The binder covered a surface made mostly of loops on an alpha/beta hydrolase from Legionellales. A stretch rich in aromatic and polar side chains ran through the middle, with a phenylalanine-bearing segment from near the N terminus on one side and a mix of hydrophobic and charged residues on the other.

Target sequence: MGILEGLKFFEGGSLMGAFPQAKQTSGVIKGPSGDLEMLTTFPVQPALHYVAVICHPHPLYQGTMHNKVVTTLAKSVMPQLPTVRFNFRGVMGSAGDYGDGIGEQDDLNAVLDWVKQALPTHQLLLMGFSFGGYVAASVANKRHDIHHLITVAPALRLGHFNQFTDVSCPWLVVYGDQDDVVSVEGLQSLVDNPPVKTLRGNKLVDAGHFFHGRLLDLQQCVVNEVADHVDGFIV

Starting binder sequence: SIEAELKEIQRALMAEAERQGGDPDEAIELFEEVRDQIADLAAKIYVAQLAGDEALAREYLEQVKEKAEEFMQ

Structure prediction before any mutation:
Amino acid sequence: MGILEGLKFFEGGSLMGAFPQAKQTSGVIKGPSGDLEMLTTFPVQPALHYVAVICHPHPLYQGTMHNKVVTTLAKSVMPQLPTVRFNFRGVMGSAGDYGDGIGEQDDLNAVLDWVKQALPTHQLLLMGFSFGGYVAASVANKRHDIHHLITVAPALRLGHFNQFTDVSCPWLVVYGDQDDVVSVEGLQSLVDNPPVKTLRGNKLVDAGHFFHGRLLDLQQCVVNEVADHVDGFIV
Amino acid sequence: SIEAELKEIQRALMAEAERQGGDPDEAIELFEEVRDQIADLAAKIYVAQLAGDEALAREYLEQVKEKAEEFMQ
Repeated sequence: MGILEGLKFFEGGSLMGAFPQAKQTSGVIKGPSGDLEMLTTFPVQPALHYVAVICHPHPLYQGTMHNKVVTTLAKSVMPQLPTVRFNFRGVMGSAGDYGDGIGEQDDLNAVLDWVKQALPTHQLLLMGFSFGGYVAASVANKRHDIHHLITVAPALRLGHFNQFTDVSCPWLVVYGDQDDVVSVEGLQSLVDNPPVKTLRGNKLVDAGHFFHGRLLDLQQCVVNEVADHVDGFIV
Repeated sequence: SIEAELKEIQRALMAEAERQGGDPDEAIELFEEVRDQIADLAAKIYVAQLAGDEALAREYLEQVKEKAEEFMQ
């Protein structure tokens, strides 16, 4: 017994100042509401100075850093880039309680600050799925050190995406035309009338919210986007 | 509330995954596999609640419970 009592599904130690060099490492960092569980990966042959940070879907509706879309986003880049997945407050072994999409922005900021300290020469590639897409975009709108933003089926109802006018990096919005969780019409409108000229859309035909049967196409979309913006990244 | 019931289901799934798994990594994989199987239903609960359709949200919640019970048997 004890997994639930310990909040230690991952018995990894505190990740202090250095980014783990192992292929995969479980650990925690101090977040604003206590420990945040993290999963880091490091490429066998590191050559690029970018690091991907990936936000998971809605905490109250079974979202975790192990979500299949989140895992696909990480797998898209982990052969060539360090990656970070983490659990928002109140998810699995992460401390605290659901923060209504606001506290989760503070969690992401803590993760990003840790990554910059641990990999000070690396550029931040920020990604998020659904709820995590909203959190990622909200944070990118307030920070100046995000070099690339990719949001997948972002949860438009959580915020006013048309007001994210301070996102200054390339921003890709990926979505399926059969999405029955987020408004396809709303996503199309966002892409057609973007708050910033650096926002581009990519609509996958015959794909739903979770990209069932289309995860490899989603992966290819992300690989192509990163290759277009990260010198040396190989398709 | 539906959110409280979903959280209790998550706790129950974590406990059962621990019992079935041989170590923490196996338990995590089992837990996330069952949550992946119910992810569409959980999203449908969310959409139903945004539409104010409590009855529909409850129908999907019952389907989440059925999937969770299948895992716990």

The structures here were generated by models, and every effect on binding was predicted from them rather than measured.

The binder met the target with two helices. The first touched the target's L60, Y61, Q62 and M92, while the second ran from the target's F9, past H66, K68, Y61 and F210, to V181 and R157. Each round made one or two changes to the current lead, the best design up to that point, and was compared with it.

In round 1, A39D, in the binder's second helix, was expected to help. The alanine had rested against the target's F210, whereas the aspartate only grazed Q62, N67 and F210. The binder settled into a different position, where its K7 hydrogen-bonded to the backbone of the target's G90, and its Y46 reached the target's V181. The benefit may have come from this reseating, since the aspartate itself made so little contact. D39 was carried forward.

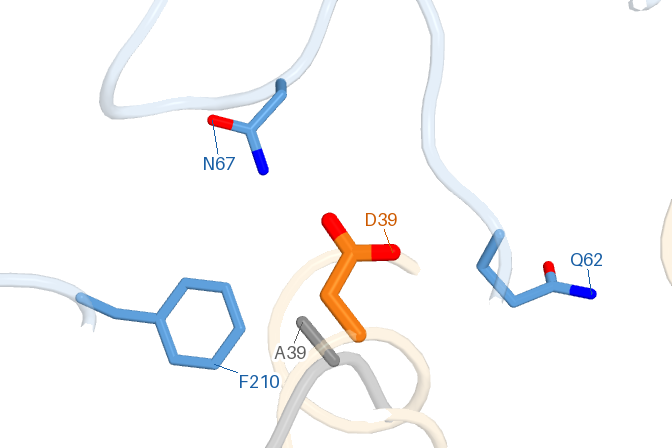
The binder's A39D beside the target's Q62, N67 and F210, with the old side chain in gray, the new one in orange and target residues in blue. These views use one predicted model apiece and draw its polar contacts as dashes; some don't hold up in repeat predictions, and the text doesn't count them.

Round 2 paired E3D in the first helix with Q49L in the second, and was expected to hurt badly. Both original residues had hydrogen-bonded to the target's Y61, and E3 had also lain against the target's L60. The variant could not be placed reliably on the target. Aspartate has a shorter reach than glutamate, and a leucine side chain cannot hydrogen-bond, so either change could have loosened the hold on the tyrosine.

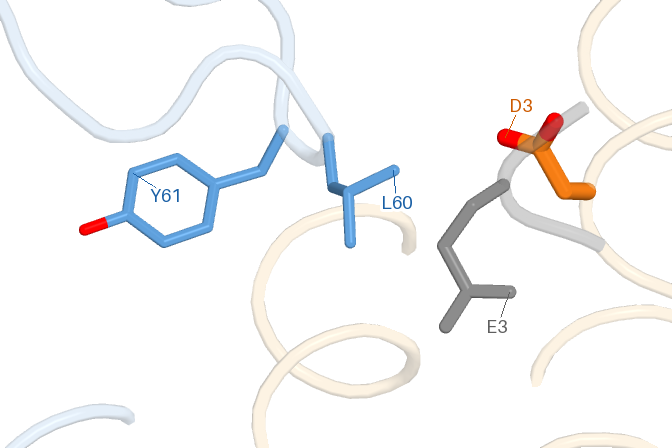
E3D on the binder, shown with the target's L60 and Y61.

Q20E and L50W, tried together in round 3, were also expected to hurt a great deal. The binder's Q20, in the first helix, had no lasting contact with the target, while its L50, in the second, leaned on the target's R157. Again no dependable bound arrangement emerged. A bulky tryptophan may have been hard to fit there, but its effect could not be separated from that of the added charge.

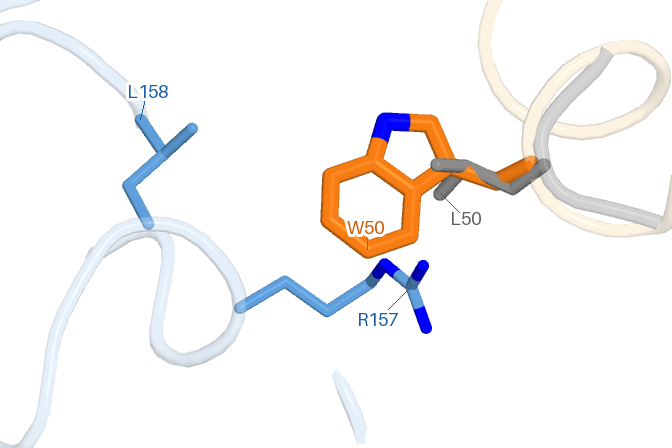
L50W near the target's R157 and L158, with the variant laid onto the earlier design's pose.

Round 4 made the change E18D, which was expected to make little difference. The glutamate, in the first helix, had touched the target's L4, and the shorter aspartate just brushed the target's K8. The charge was preserved, and the lost contact apparently mattered little. The current lead kept E18.

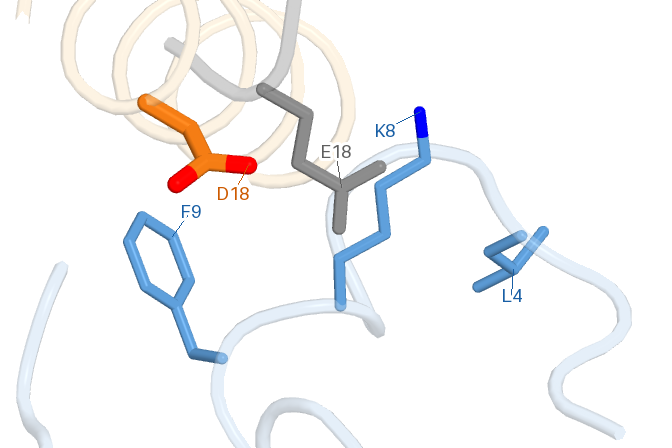
E18D with the target's L4, K8 and F9.

G21A, in round 5, was expected to help. Neither residue at this position, in the loop between the binder's first two helices, made steady contact with the target. The binder nevertheless moved, bringing its I28 and E32 against the target's H66 and its F31 against M92. Alanine restricts the backbone more than glycine does, so it may have influenced how the second helix was presented. The design carrying D39 and A21 became the current lead.

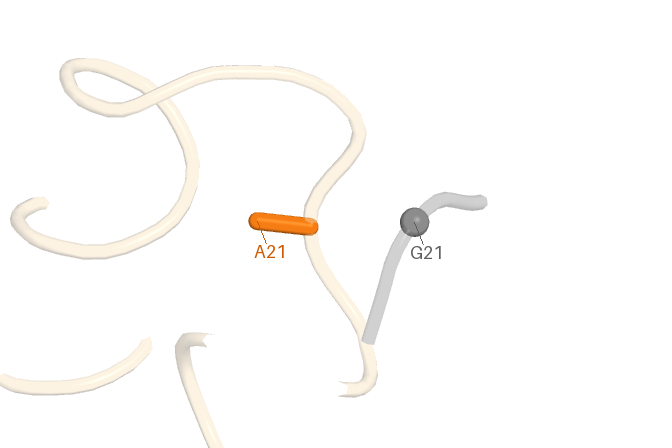
G21A, with the old binder laid onto the new pose and no target residue near enough to draw.

Round 6 combined Q10H and L50E, and the pair was expected to hurt severely. In the first helix, Q10 had hydrogen-bonded to the backbone of the target's Q62; the histidine still bonded to that residue, but no longer to its backbone. E50 formed a salt bridge with the target's R157. Elsewhere some nonpolar contacts appeared, but the binder's E3 and K7 lost their hydrogen bonds to the target's Y61 and G90. An attractive new charge pair evidently did not guarantee a better interface.

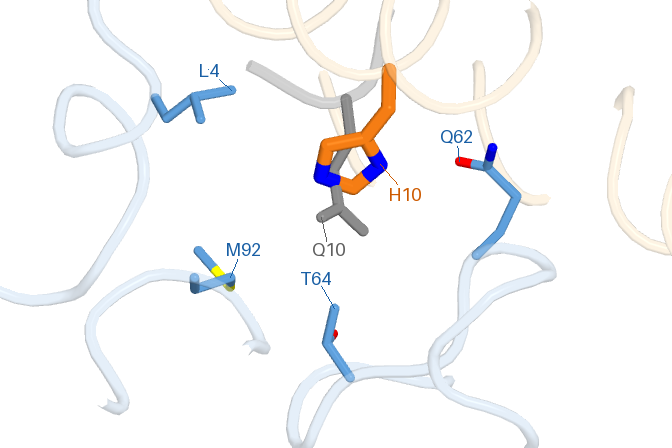
Q10H among the target's L4, Q62, T64 and M92.

In round 7, R35Y with V47F, both in the second helix, was expected to hurt heavily. R35 had hydrogen-bonded to the target's T64 and the backbone of Q62. The tyrosine bonded to the backbones of both and also pressed against H66 and N67, while F47 added the target's D180 to the valine's contact with V181. However, the binder's D36 lost its salt bridge to the target's K68, and its I38 and A42 came away from Q62 and Y61. The larger rings may have propped the helix out of its seat.

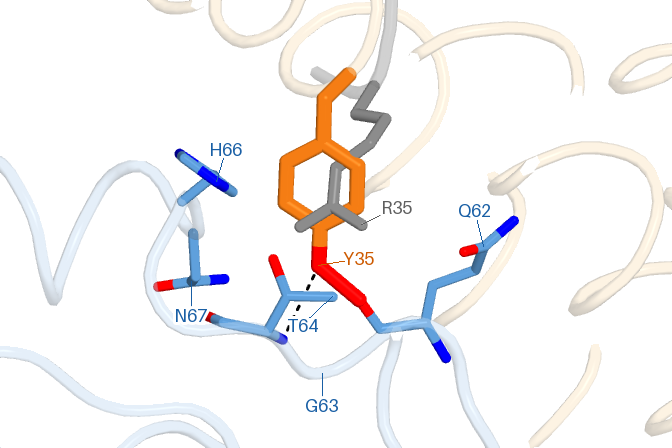
R35Y beside the target's Q62, G63, T64, H66 and N67.

The single change L6R in round 8 was expected to hurt greatly. This first-helix leucine had lain against the target's Y61, with a backbone hydrogen bond to Q62. Arginine instead bonded to the backbone of Y61 and leaned on Q62. The binder shifted, making new contacts elsewhere but losing the hydrogen bonds from its E3 and K7. A compact nonpolar side chain probably suited the tyrosine ring better than a long charged one.

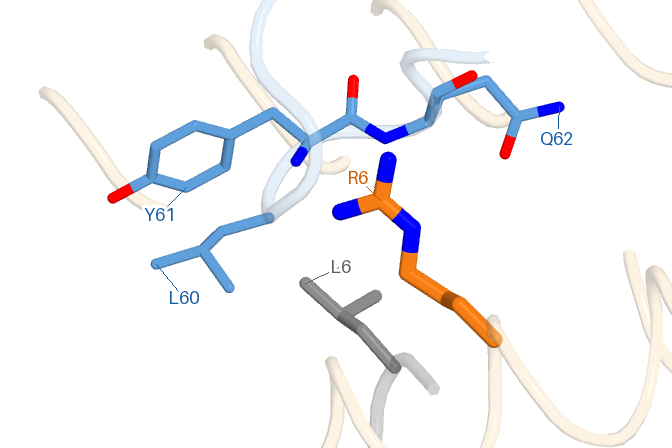
L6R with the target's L60, Y61 and Q62.

Round 9 tried K7A at the neighbouring position, and it too was expected to hurt badly. The lysine had reached across to hydrogen-bond with the backbone of the target's G90, whereas alanine made no steady contact. The binder's Q10 also lost its bond to the backbone of the target's Q62, and its D40 and Y46 drew away from H212 and V181. The damage seemed to extend well beyond one missing bond.

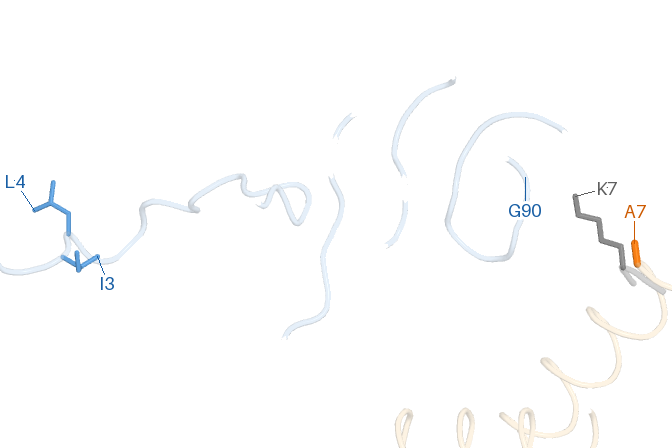
K7A near the target's I3, L4 and G90.

D36Q, in round 10, was expected to hurt. Glutamine, in the second helix, stayed against the target's K68 but could not form the aspartate's salt bridge. With no other contacts changing, the loss of charge pairing was the likeliest cause.

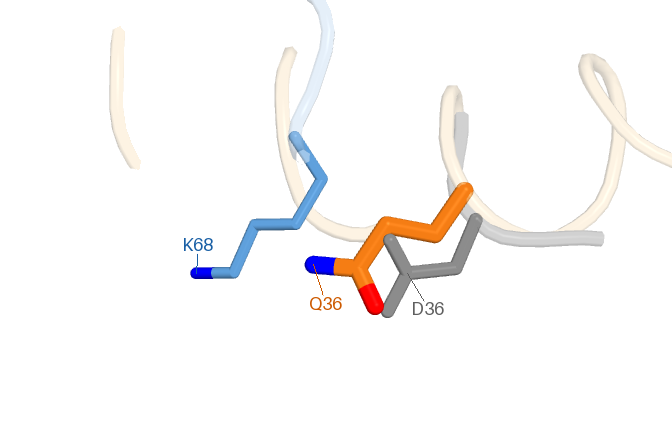
D36Q facing the target's K68.

Round 11 introduced F31Q and I38N into the second helix, a combination expected to hurt. The phenylalanine had rested on the target's H66 and M92, and the isoleucine on Q62. Q31 had no steady partner and N38 scarcely reached Q62, while the binder's L6, K7 and M14 also lost interactions. The polar replacements probably filled this space less well, though neither could be blamed individually.

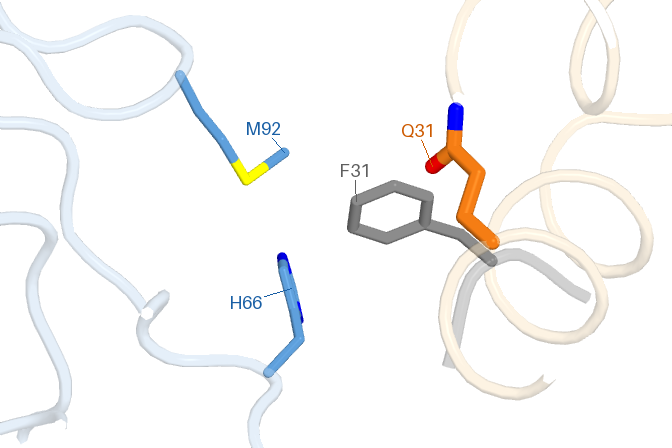
F31Q with the target's H66 and M92.

For round 12, K7Y together with D39H was expected to hurt a great deal. Tyrosine gave up the lysine's hydrogen bond and only skimmed the target's G90 and Q62. Histidine retained the contacts D39 had by then with the target's N67 and F210, and added P57, Q62 and a bond to the backbone of Y61. As with K7A, the binder's Q10 lost its bond to the Q62 backbone. Removing the lysine might have been enough to explain the result, leaving the histidine's role unresolved.

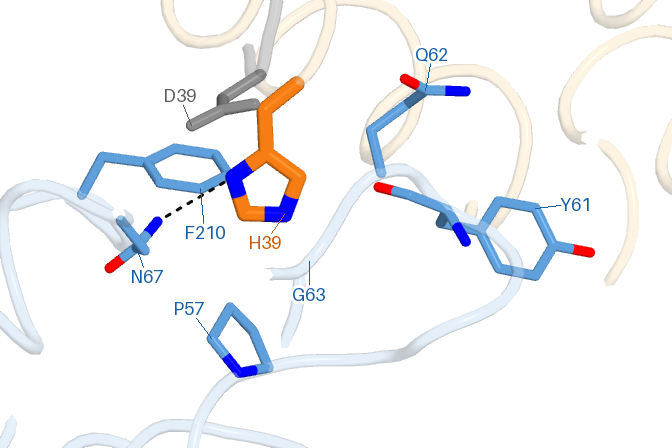
D39H among the target's P57, Y61, Q62, G63, N67 and F210.

L50E on its own, in round 13, was expected to leave binding about the same, and was not kept. The glutamate made only glancing contact with the target's R157, where leucine had rested. This tolerance pointed to Q10H, alone or in combination, as the trouble in round 6. The binder's K7 also lost its bond to the target's G90 here at no evident cost, so that bond alone probably did not explain the lysine's value.

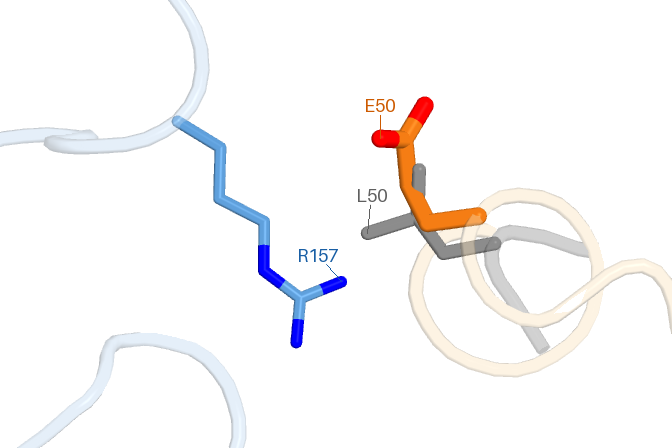
L50E next to the target's R157.

Round 14 changed the second helix with D40S and Y46T, which were expected to hurt severely. D40 had hydrogen-bonded to the target's H212, and serine bonded to D180 instead. Y46 had spanned the target's Y61 and V181, whereas threonine touched H58, L60 and Y61. The binder moved, and its E3 and L6 lost their hold on the target's Y61. The smaller side chains may have left the helix poorly registered, with the share of each unknown.

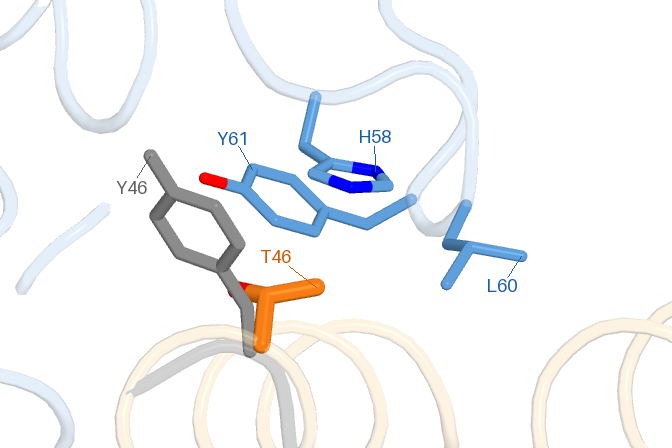
Y46T with the target's H58, L60 and Y61, the old binder laid onto the new pose.

In round 15, P24E and R35D, both in the second helix, were expected to help. E24 preserved the proline's contact with the target's F9 and added a hydrogen bond to S26. D35 gave up the arginine's hydrogen bonds and only brushed the target's Q62 and N67. The binder's D39 switched its hydrogen bond from the target's N67 to H212, and its Q10 and E32 gained contact with M92 and T71. The new bond at S26, a less crowded position 35, or both could have been responsible. Both changes entered the current lead.

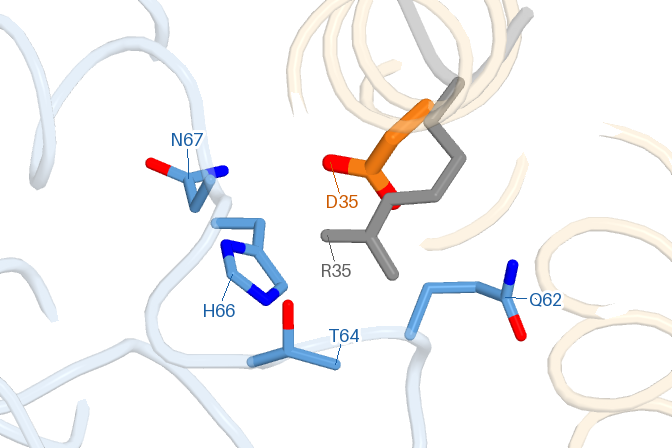
R35D with the target's Q62, T64, H66 and N67.

Round 16 brought E18D and Q49L together, and they were expected to hurt badly. In the current lead, E18 lay against the target's K8 and F9 and bonded to the F9 backbone, while Q49 hydrogen-bonded to the target's Y61. As in round 2, which also contained Q49L, no trustworthy placement was found.

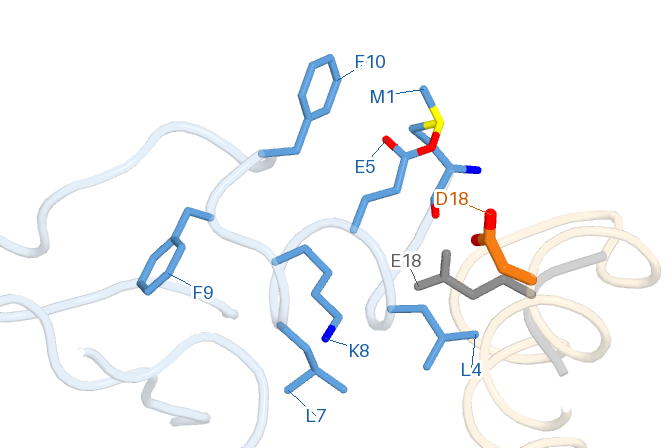
E18D with the target's N-terminal residues, including L7, K8, F9 and F10.

E18D alone, in round 17, was expected to have essentially no effect, and was not adopted. Aspartate kept the bond to the backbone of the target's F9 and touched L7, F9 and F10. Because this change was tolerated in the same lead, Q49L was the likely cause of the loss in round 16, plausibly through the missing hydrogen bond to the target's Y61.

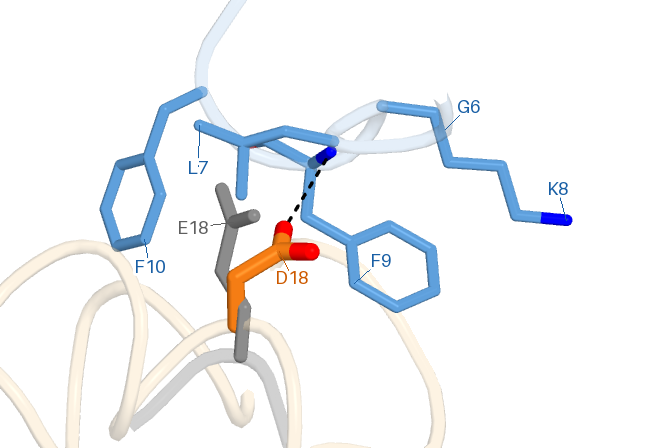
E18D beside the target's G6, L7, K8, F9 and F10.

The best design overall was the one from round 15, carrying G21A, P24E, R35D and A39D. It was predicted to bind far better than the starting design, and its interface was modelled with confidence.

Final binder sequence: SIEAELKEIQRALMAEAERQAGDEDEAIELFEEVDDQIDDLAAKIYVAQLAGDEALAREYLEQVKEKAEEFMQ

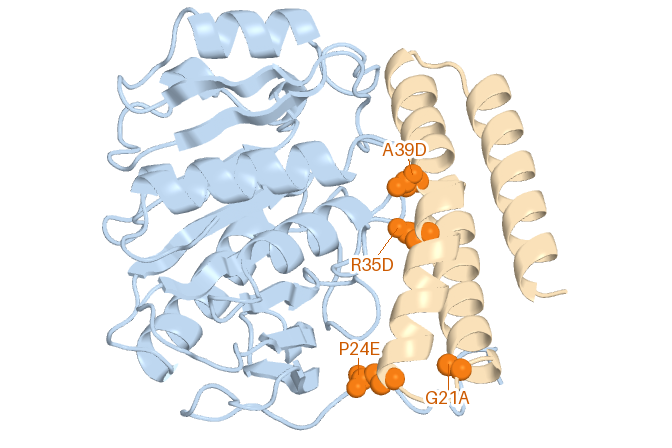
The whole final complex, with the target in pale blue, the binder in pale orange and side chains that differ from the start as orange spheres.

Taken together, the predictions favored a binder that surrounded the target's Y61 and Q62 with both nonpolar contact and hydrogen bonds. On the binder, that meant leucine at 6 and glutamine at 49 against Y61, glutamine at 10 for the Q62 backbone, and lysine at 7 reaching toward G90. Glutamate at 3, hydrophobic residues at 31 and 38, and tyrosine at 46 also seemed worth keeping, although they were only changed in pairs.

Along the second helix, the predictions favored acidic side chains, with aspartate at binder positions 36, 39 and 40 facing the target's K68, F210 and H212. They also favored alanine at 21, and glutamate at 24 together with aspartate at 35. Position 18 accepted either acid, and position 50 either leucine or glutamate. The changes to avoid, on these predictions, were a long charged residue at 6, loss of the lysine at 7, a neutral residue at 36 and leucine at 49. Added rings at 7, 10, 35, 39, 47 or 50 were suspect as well, since every paired change containing one fared poorly, even when it made extra contacts.